The target is a bacterial P-II family nitrogen regulator: MKKIEAIVKPSKLEAIKEALVLAEIPCMTISAVKGAGLQRGFTEVYRGTERKLNLLNKVKIECVVSDDNLEKAIDIIVNNAHTGEIGDGKIFVYDVADAIRIRTKERGPQAIR

The starting antibody Fv, numbered sequentially along each chain (H: for heavy, L: for light, target residues unprefixed): VH: QVQLQESGPGLVKPSQTLSLTCSFSGFSLSTSDYDVGWIRQPSGKGLEWLAHIYSNDGKEYNPSLKSRLTISKDTSKNQVSLKITSVTAADTAVYFCARTPGLGYNYQSWGQGTLVTVSS VL: DIQMTQSTSSLSASVGDRVTITCRASQSISQRLNWYQQKPGKAVKLLIYWADVLQSGVPSRFSGSGSGTDYTLTISSLQQEDFATYFCQQFKSLPLTFGQGTKLEIK

Every structure and outcome here comes from computational prediction, not from an experiment.

The first design combines H:T31V in CDR-H1 with H:N106R in CDR-H3. H:Thr31 only grazes Gly84, while H:Asn106 hydrogen-bonds to Asn79. Against the starting design, the initial lead, the variant is predicted to bind far more weakly. H:Arg106 keeps the Asn79 bond and adds a salt bridge to Asp75, but H:Gly104 and H:Gln108 lose their bonds to those residues. The long side chain may crowd its neighbours, though its effect cannot be separated from that of H:T31V.

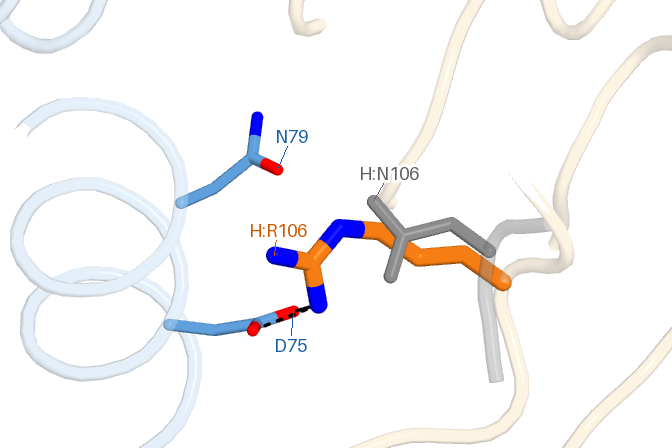
H:N106R beside Asp75 and Asn79, with the old side chain gray, the new one orange and target residues blue. Dashes in these pictures mark polar contacts in a single prediction; a bond that most other predictions lack is treated as absent in the text.

H:Q108K replaces a CDR-H3 glutamine that hydrogen-bonds to Asn79. It appears to leave predicted binding about the same. The lysine only brushes Asn79, and H:Asn106 loses its bond there too, suggesting that these particular bonds are dispensable.

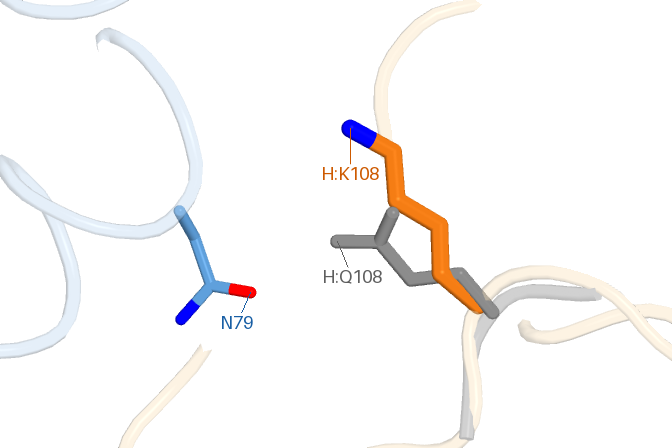
H:Q108K beside Asn79.

H:S32R and H:G104D alter a CDR-H1 serine that skims Gly84 and a CDR-H3 glycine whose backbone bonds to Asp75. Think of the pair as a large downgrade to predicted binding. No reliable binding arrangement emerges, so the new contacts are unknown. Repulsion between H:Asp104 and the acidic Glu71 and Asp75 is one plausible cause.

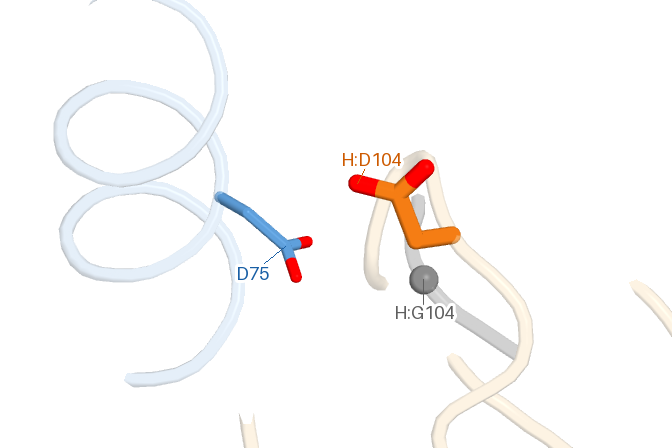
H:G104D beside Asp75.

The next design pairs H:T31H, at the fringe near Gly84, with H:L103N, where the CDR-H3 backbone bonds to Asp75. With both in place, binding is expected to fall far below the current lead's. The binder cannot be placed with confidence. Losing leucine's nonpolar side chain may matter, but neither substitution is isolated.

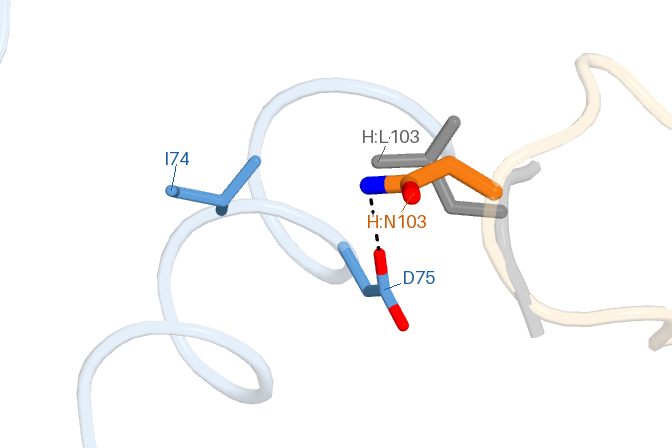
H:L103N beside Ile74 and Asp75.

H:G104F and H:Q108Y replace the glycine bonded to Asp75 and the glutamine bonded to Asn79. This variant and the current lead are predicted to bind about equally, so the lead stays. H:Phe104 lies against Glu71 and Asp75, H:Tyr108 makes no lasting contact, and H:Asn106 switches its bond from Asn79 to Asp75. Position 104 seems to have room for bulk, and the new packing may offset the lost bonds.

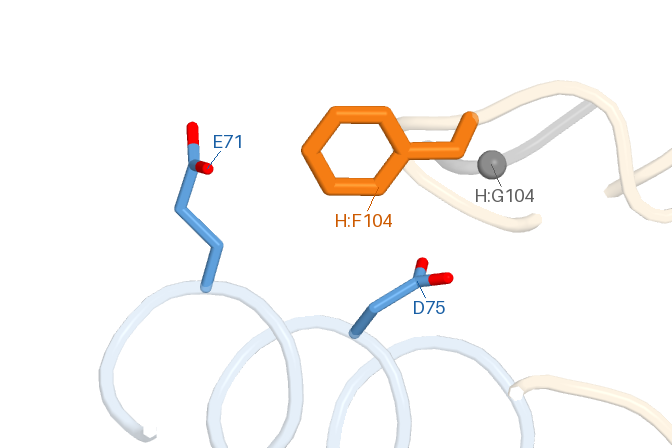
H:G104F beside Glu71 and Asp75.

H:G102N changes a CDR-H3 glycine lightly touching Asp75, Val78 and Asn79, while L:R32H changes a CDR-L1 arginine salt-bridged to Glu71. Together they appear to impair predicted binding severely. The modelled complex is too uncertain to interpret. Crowding against the target helix, loss of the charge pair, or both could be responsible.

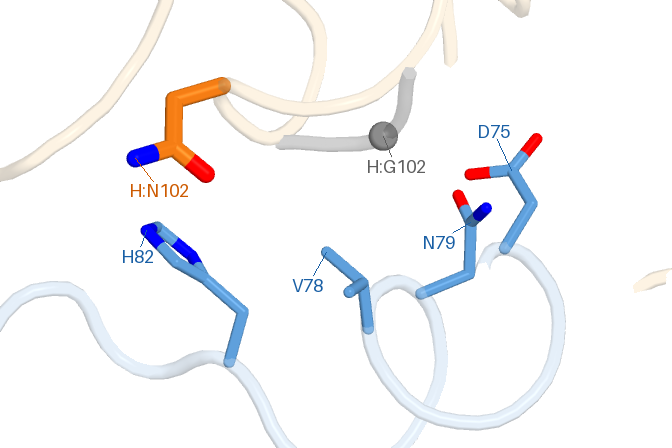
H:G102N overlaid on the earlier design's pose, with Asp75, Val78, Asn79 and His82.

H:N106L swaps the amide that bonds to Asn79 for a similarly sized nonpolar group. Consider it a downgrade to predicted binding. Leucine rests against Asn79, which now bonds to L:Tyr49 and L:Gln55, but the bonds from H:Gly104 to Asp75 and L:Gln31 to Lys72 disappear. A small polar residue probably suits this polar stretch of helix better.

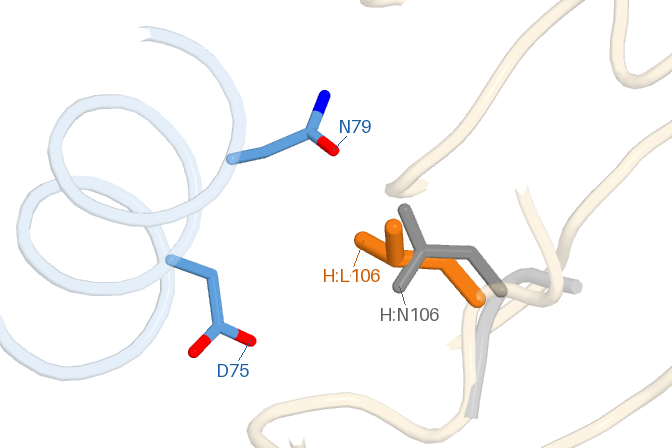
H:N106L beside Asp75 and Asn79.

H:P101A and H:L103H both sit in CDR-H3, where the proline leans on His82 and the leucine's backbone bonds to Asp75. With these substitutions, binding is expected to drop sharply. There is no dependable complex to explain why, although both changes reduce the loop's aliphatic surface.

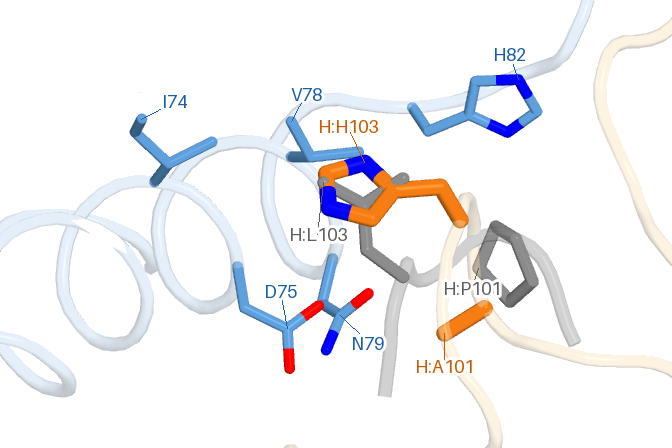
H:L103H and H:P101A with Ile74, Asp75, Val78, Asn79 and His82.

L:D52R reverses the charge of a CDR-L2 aspartate salt-bridged to Lys72. The variant is predicted to bind more tightly and becomes the current lead. L:Arg52 takes a different partner, lying against the loop residue Glu24 and forming a salt bridge with it. Its length and positive charge likely give it a more useful pairing than aspartate had.

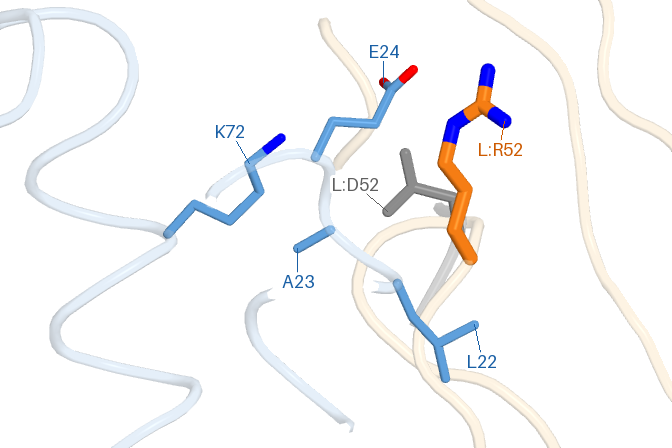
L:D52R with Leu22, Ala23, Glu24 and Lys72.

H:P101V replaces the proline against His82, and L:K92N replaces a CDR-L3 lysine with no persistent target contact. The pair appears to improve predicted binding, and both are carried forward. H:Val101 touches Asn79 as well as His82, while L:Asn92 remains unengaged. Broader packing by the branched valine is the visible explanation, but an indirect contribution from L:K92N is possible.

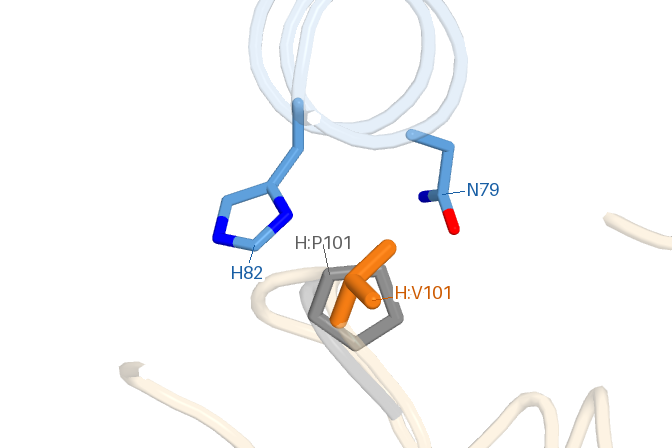
H:P101V beside Asn79 and His82.

H:G104R and H:Y105F change the glycine bonded to Asp75 and an adjacent tyrosine with no stable contact. Think of them as an upgrade to predicted binding; both join the current lead. H:Arg104 lies along Glu71 and Asp75 and forms a salt bridge with Glu71, while H:Phe105 still has no regular partner. Nearby, the H:Gly102 backbone bonds to Asn79, H:Leu103 meets Val78, and H:Asn106 bonds to Asp75. A positive charge on this acidic patch may settle the whole loop, though the substitutions are not tested separately.

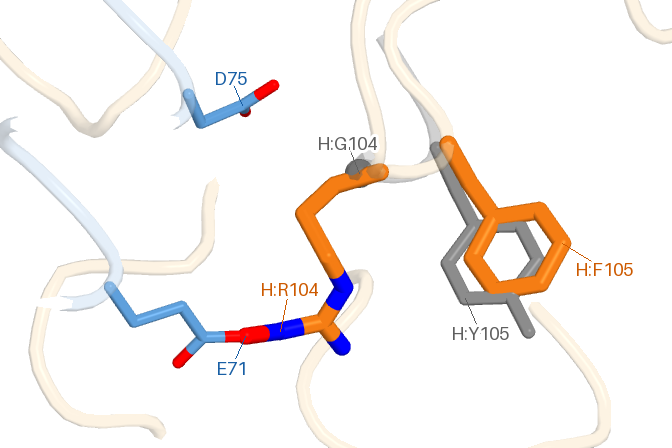
H:G104R and H:Y105F beside Glu71 and Asp75.

H:V101P and L:R52D restore starting residues in place of the valine on Asn79 and His82 and the arginine paired with Glu24. Binding is expected to decrease greatly relative to the current lead. H:Pro101 touches only His82, L:Asp52 returns to Lys72, and the backbone bonds of H:Gly102 and H:Leu103 are lost. At least one of the replaced residues probably helps seat CDR-H3.

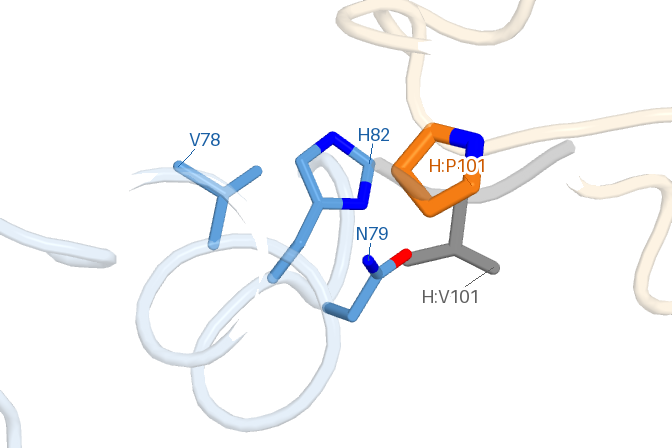
H:V101P with Val78, Asn79 and His82.

H:L103K puts a charge where leucine covers Val78 and bonds through its backbone to Asp75. Compared with the current lead, the variant is predicted to bind far more weakly. Lysine finds no stable contact, H:Val101 and H:Gly102 let go of Asn79, and H:Asn106 loses Asp75. This single substitution suggests that nonpolar packing on Val78 anchors the loop.

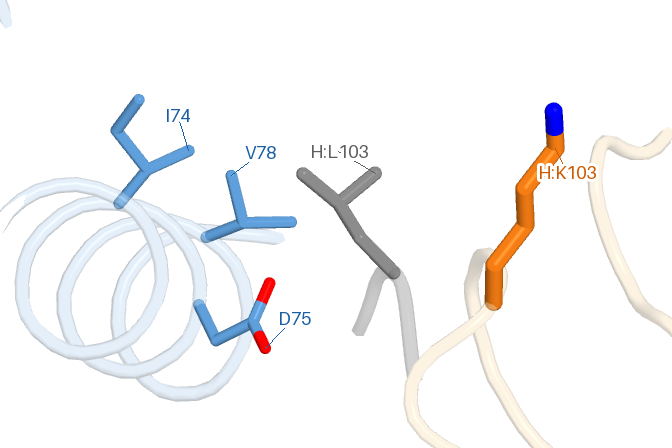
H:L103K with Ile74, Asp75 and Val78.

H:S32G removes a side chain that scarcely reaches Gly84. It appears to have little effect on predicted binding and is not kept. Glycine makes no consistent contact, so the serine likely contributes little.

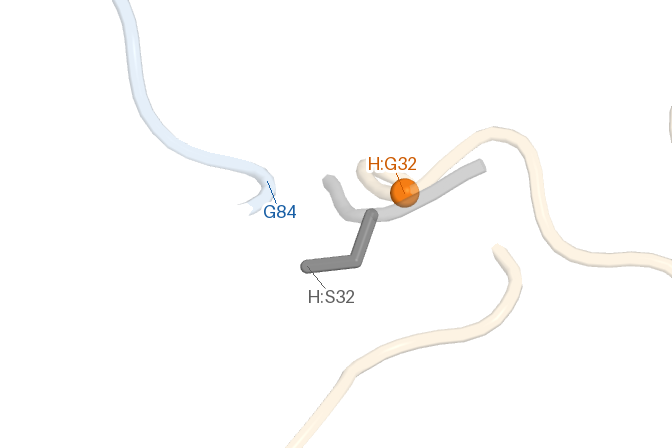
H:S32G beside Gly84.

L:W50H and L:R52L alter CDR-L2, where the tryptophan spans Glu71, Lys72 and Asp75, hydrogen-bonding to Asp75, and the arginine pairs with Glu24. Consider this a large downgrade to predicted binding. Histidine keeps the Asp75 bond but no longer reaches Glu71, and leucine touches Ala23 and Glu24 without a salt bridge. The smaller ring, the missing charge, or both may account for the drop.

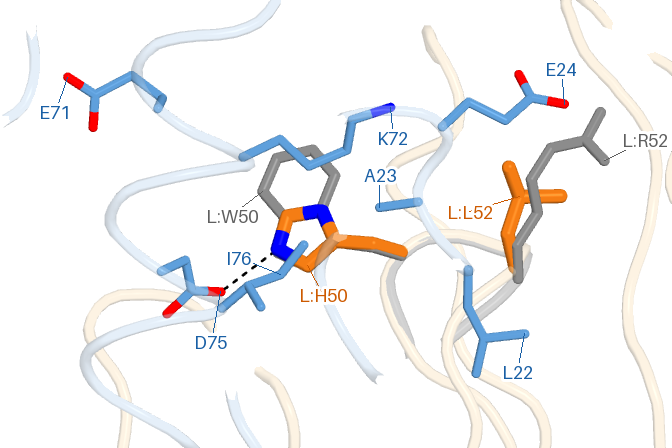
L:W50H and L:R52L with Leu22, Ala23, Glu24, Glu71, Lys72, Asp75 and Ile76.

H:Y34F removes the hydroxyl of a CDR-H1 tyrosine that rests on His82 and bonds to the Thr83 backbone. It comes with H:N106L, replacing the asparagine now bonded to Asp75. Binding is expected to fall steeply. Neither new residue holds a contact, and the backbone bonds of H:Gly102 and H:Leu103 vanish. Lost polar groups probably loosen the heavy chain's grip, but H:N106L is unfavorable alone in the starting design, so the hydroxyl's share is uncertain.

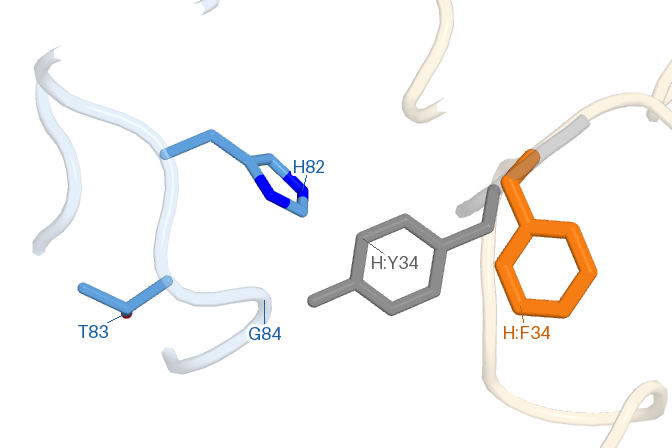
H:Y34F with His82, Thr83 and Gly84.

The best design carries H:P101V, H:G104R, H:Y105F, L:D52R and L:K92N. Its interface is confidently modelled, and it is predicted to bind far better than the start: VH: QVQLQESGPGLVKPSQTLSLTCSFSGFSLSTSDYDVGWIRQPSGKGLEWLAHIYSNDGKEYNPSLKSRLTISKDTSKNQVSLKITSVTAADTAVYFCARTVGLRFNYQSWGQGTLVTVSS VL: DIQMTQSTSSLSASVGDRVTITCRASQSISQRLNWYQQKPGKAVKLLIYWARVLQSGVPSRFSGSGSGTDYTLTISSLQQEDFATYFCQQFNSLPLTFGQGTKLEIK

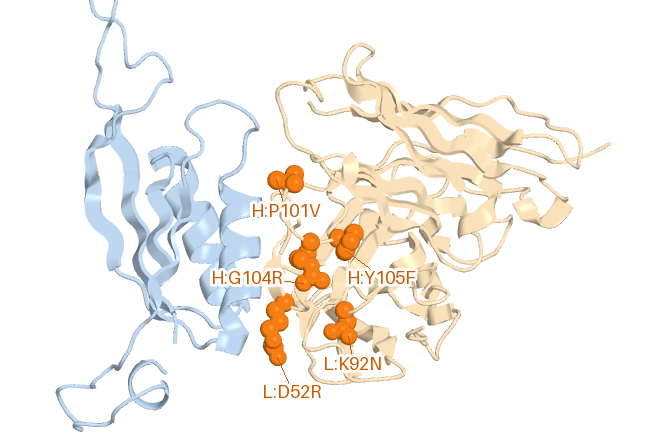
The final complex, with the target pale blue, the binder pale orange and side chains that differ from the start as orange spheres.

The predictions favor a CDR-H3 seated closely along the target's helical face from Glu71 to Asn79. That means valine at H:101 against Asn79 and His82, glycine at H:102, nonpolar leucine at H:103 on Val78, and a small polar asparagine at H:106 for Asp75. They also favor arginines facing the target's acids, with L:Arg52 at Glu24 and H:Arg104 and L:Arg32 at Glu71. Aromatic residues able to hydrogen-bond complete the site: L:Trp50 at Asp75, H:Tyr34 at His82 and Thr83, and the unvaried framework residue L:Tyr49 at Asn79 and Asn80.

The evidence is cleanest at L:52, H:103 and H:106, where single substitutions argue against an acid, a lysine and a leucine respectively. Paired substitutions add caution about an acid at H:104, a larger residue at H:102, polar residues at H:103, arginine at H:106, and histidine at L:32 or L:50. Glycine at H:32 and lysine at H:108 are tolerated, with no predicted gain.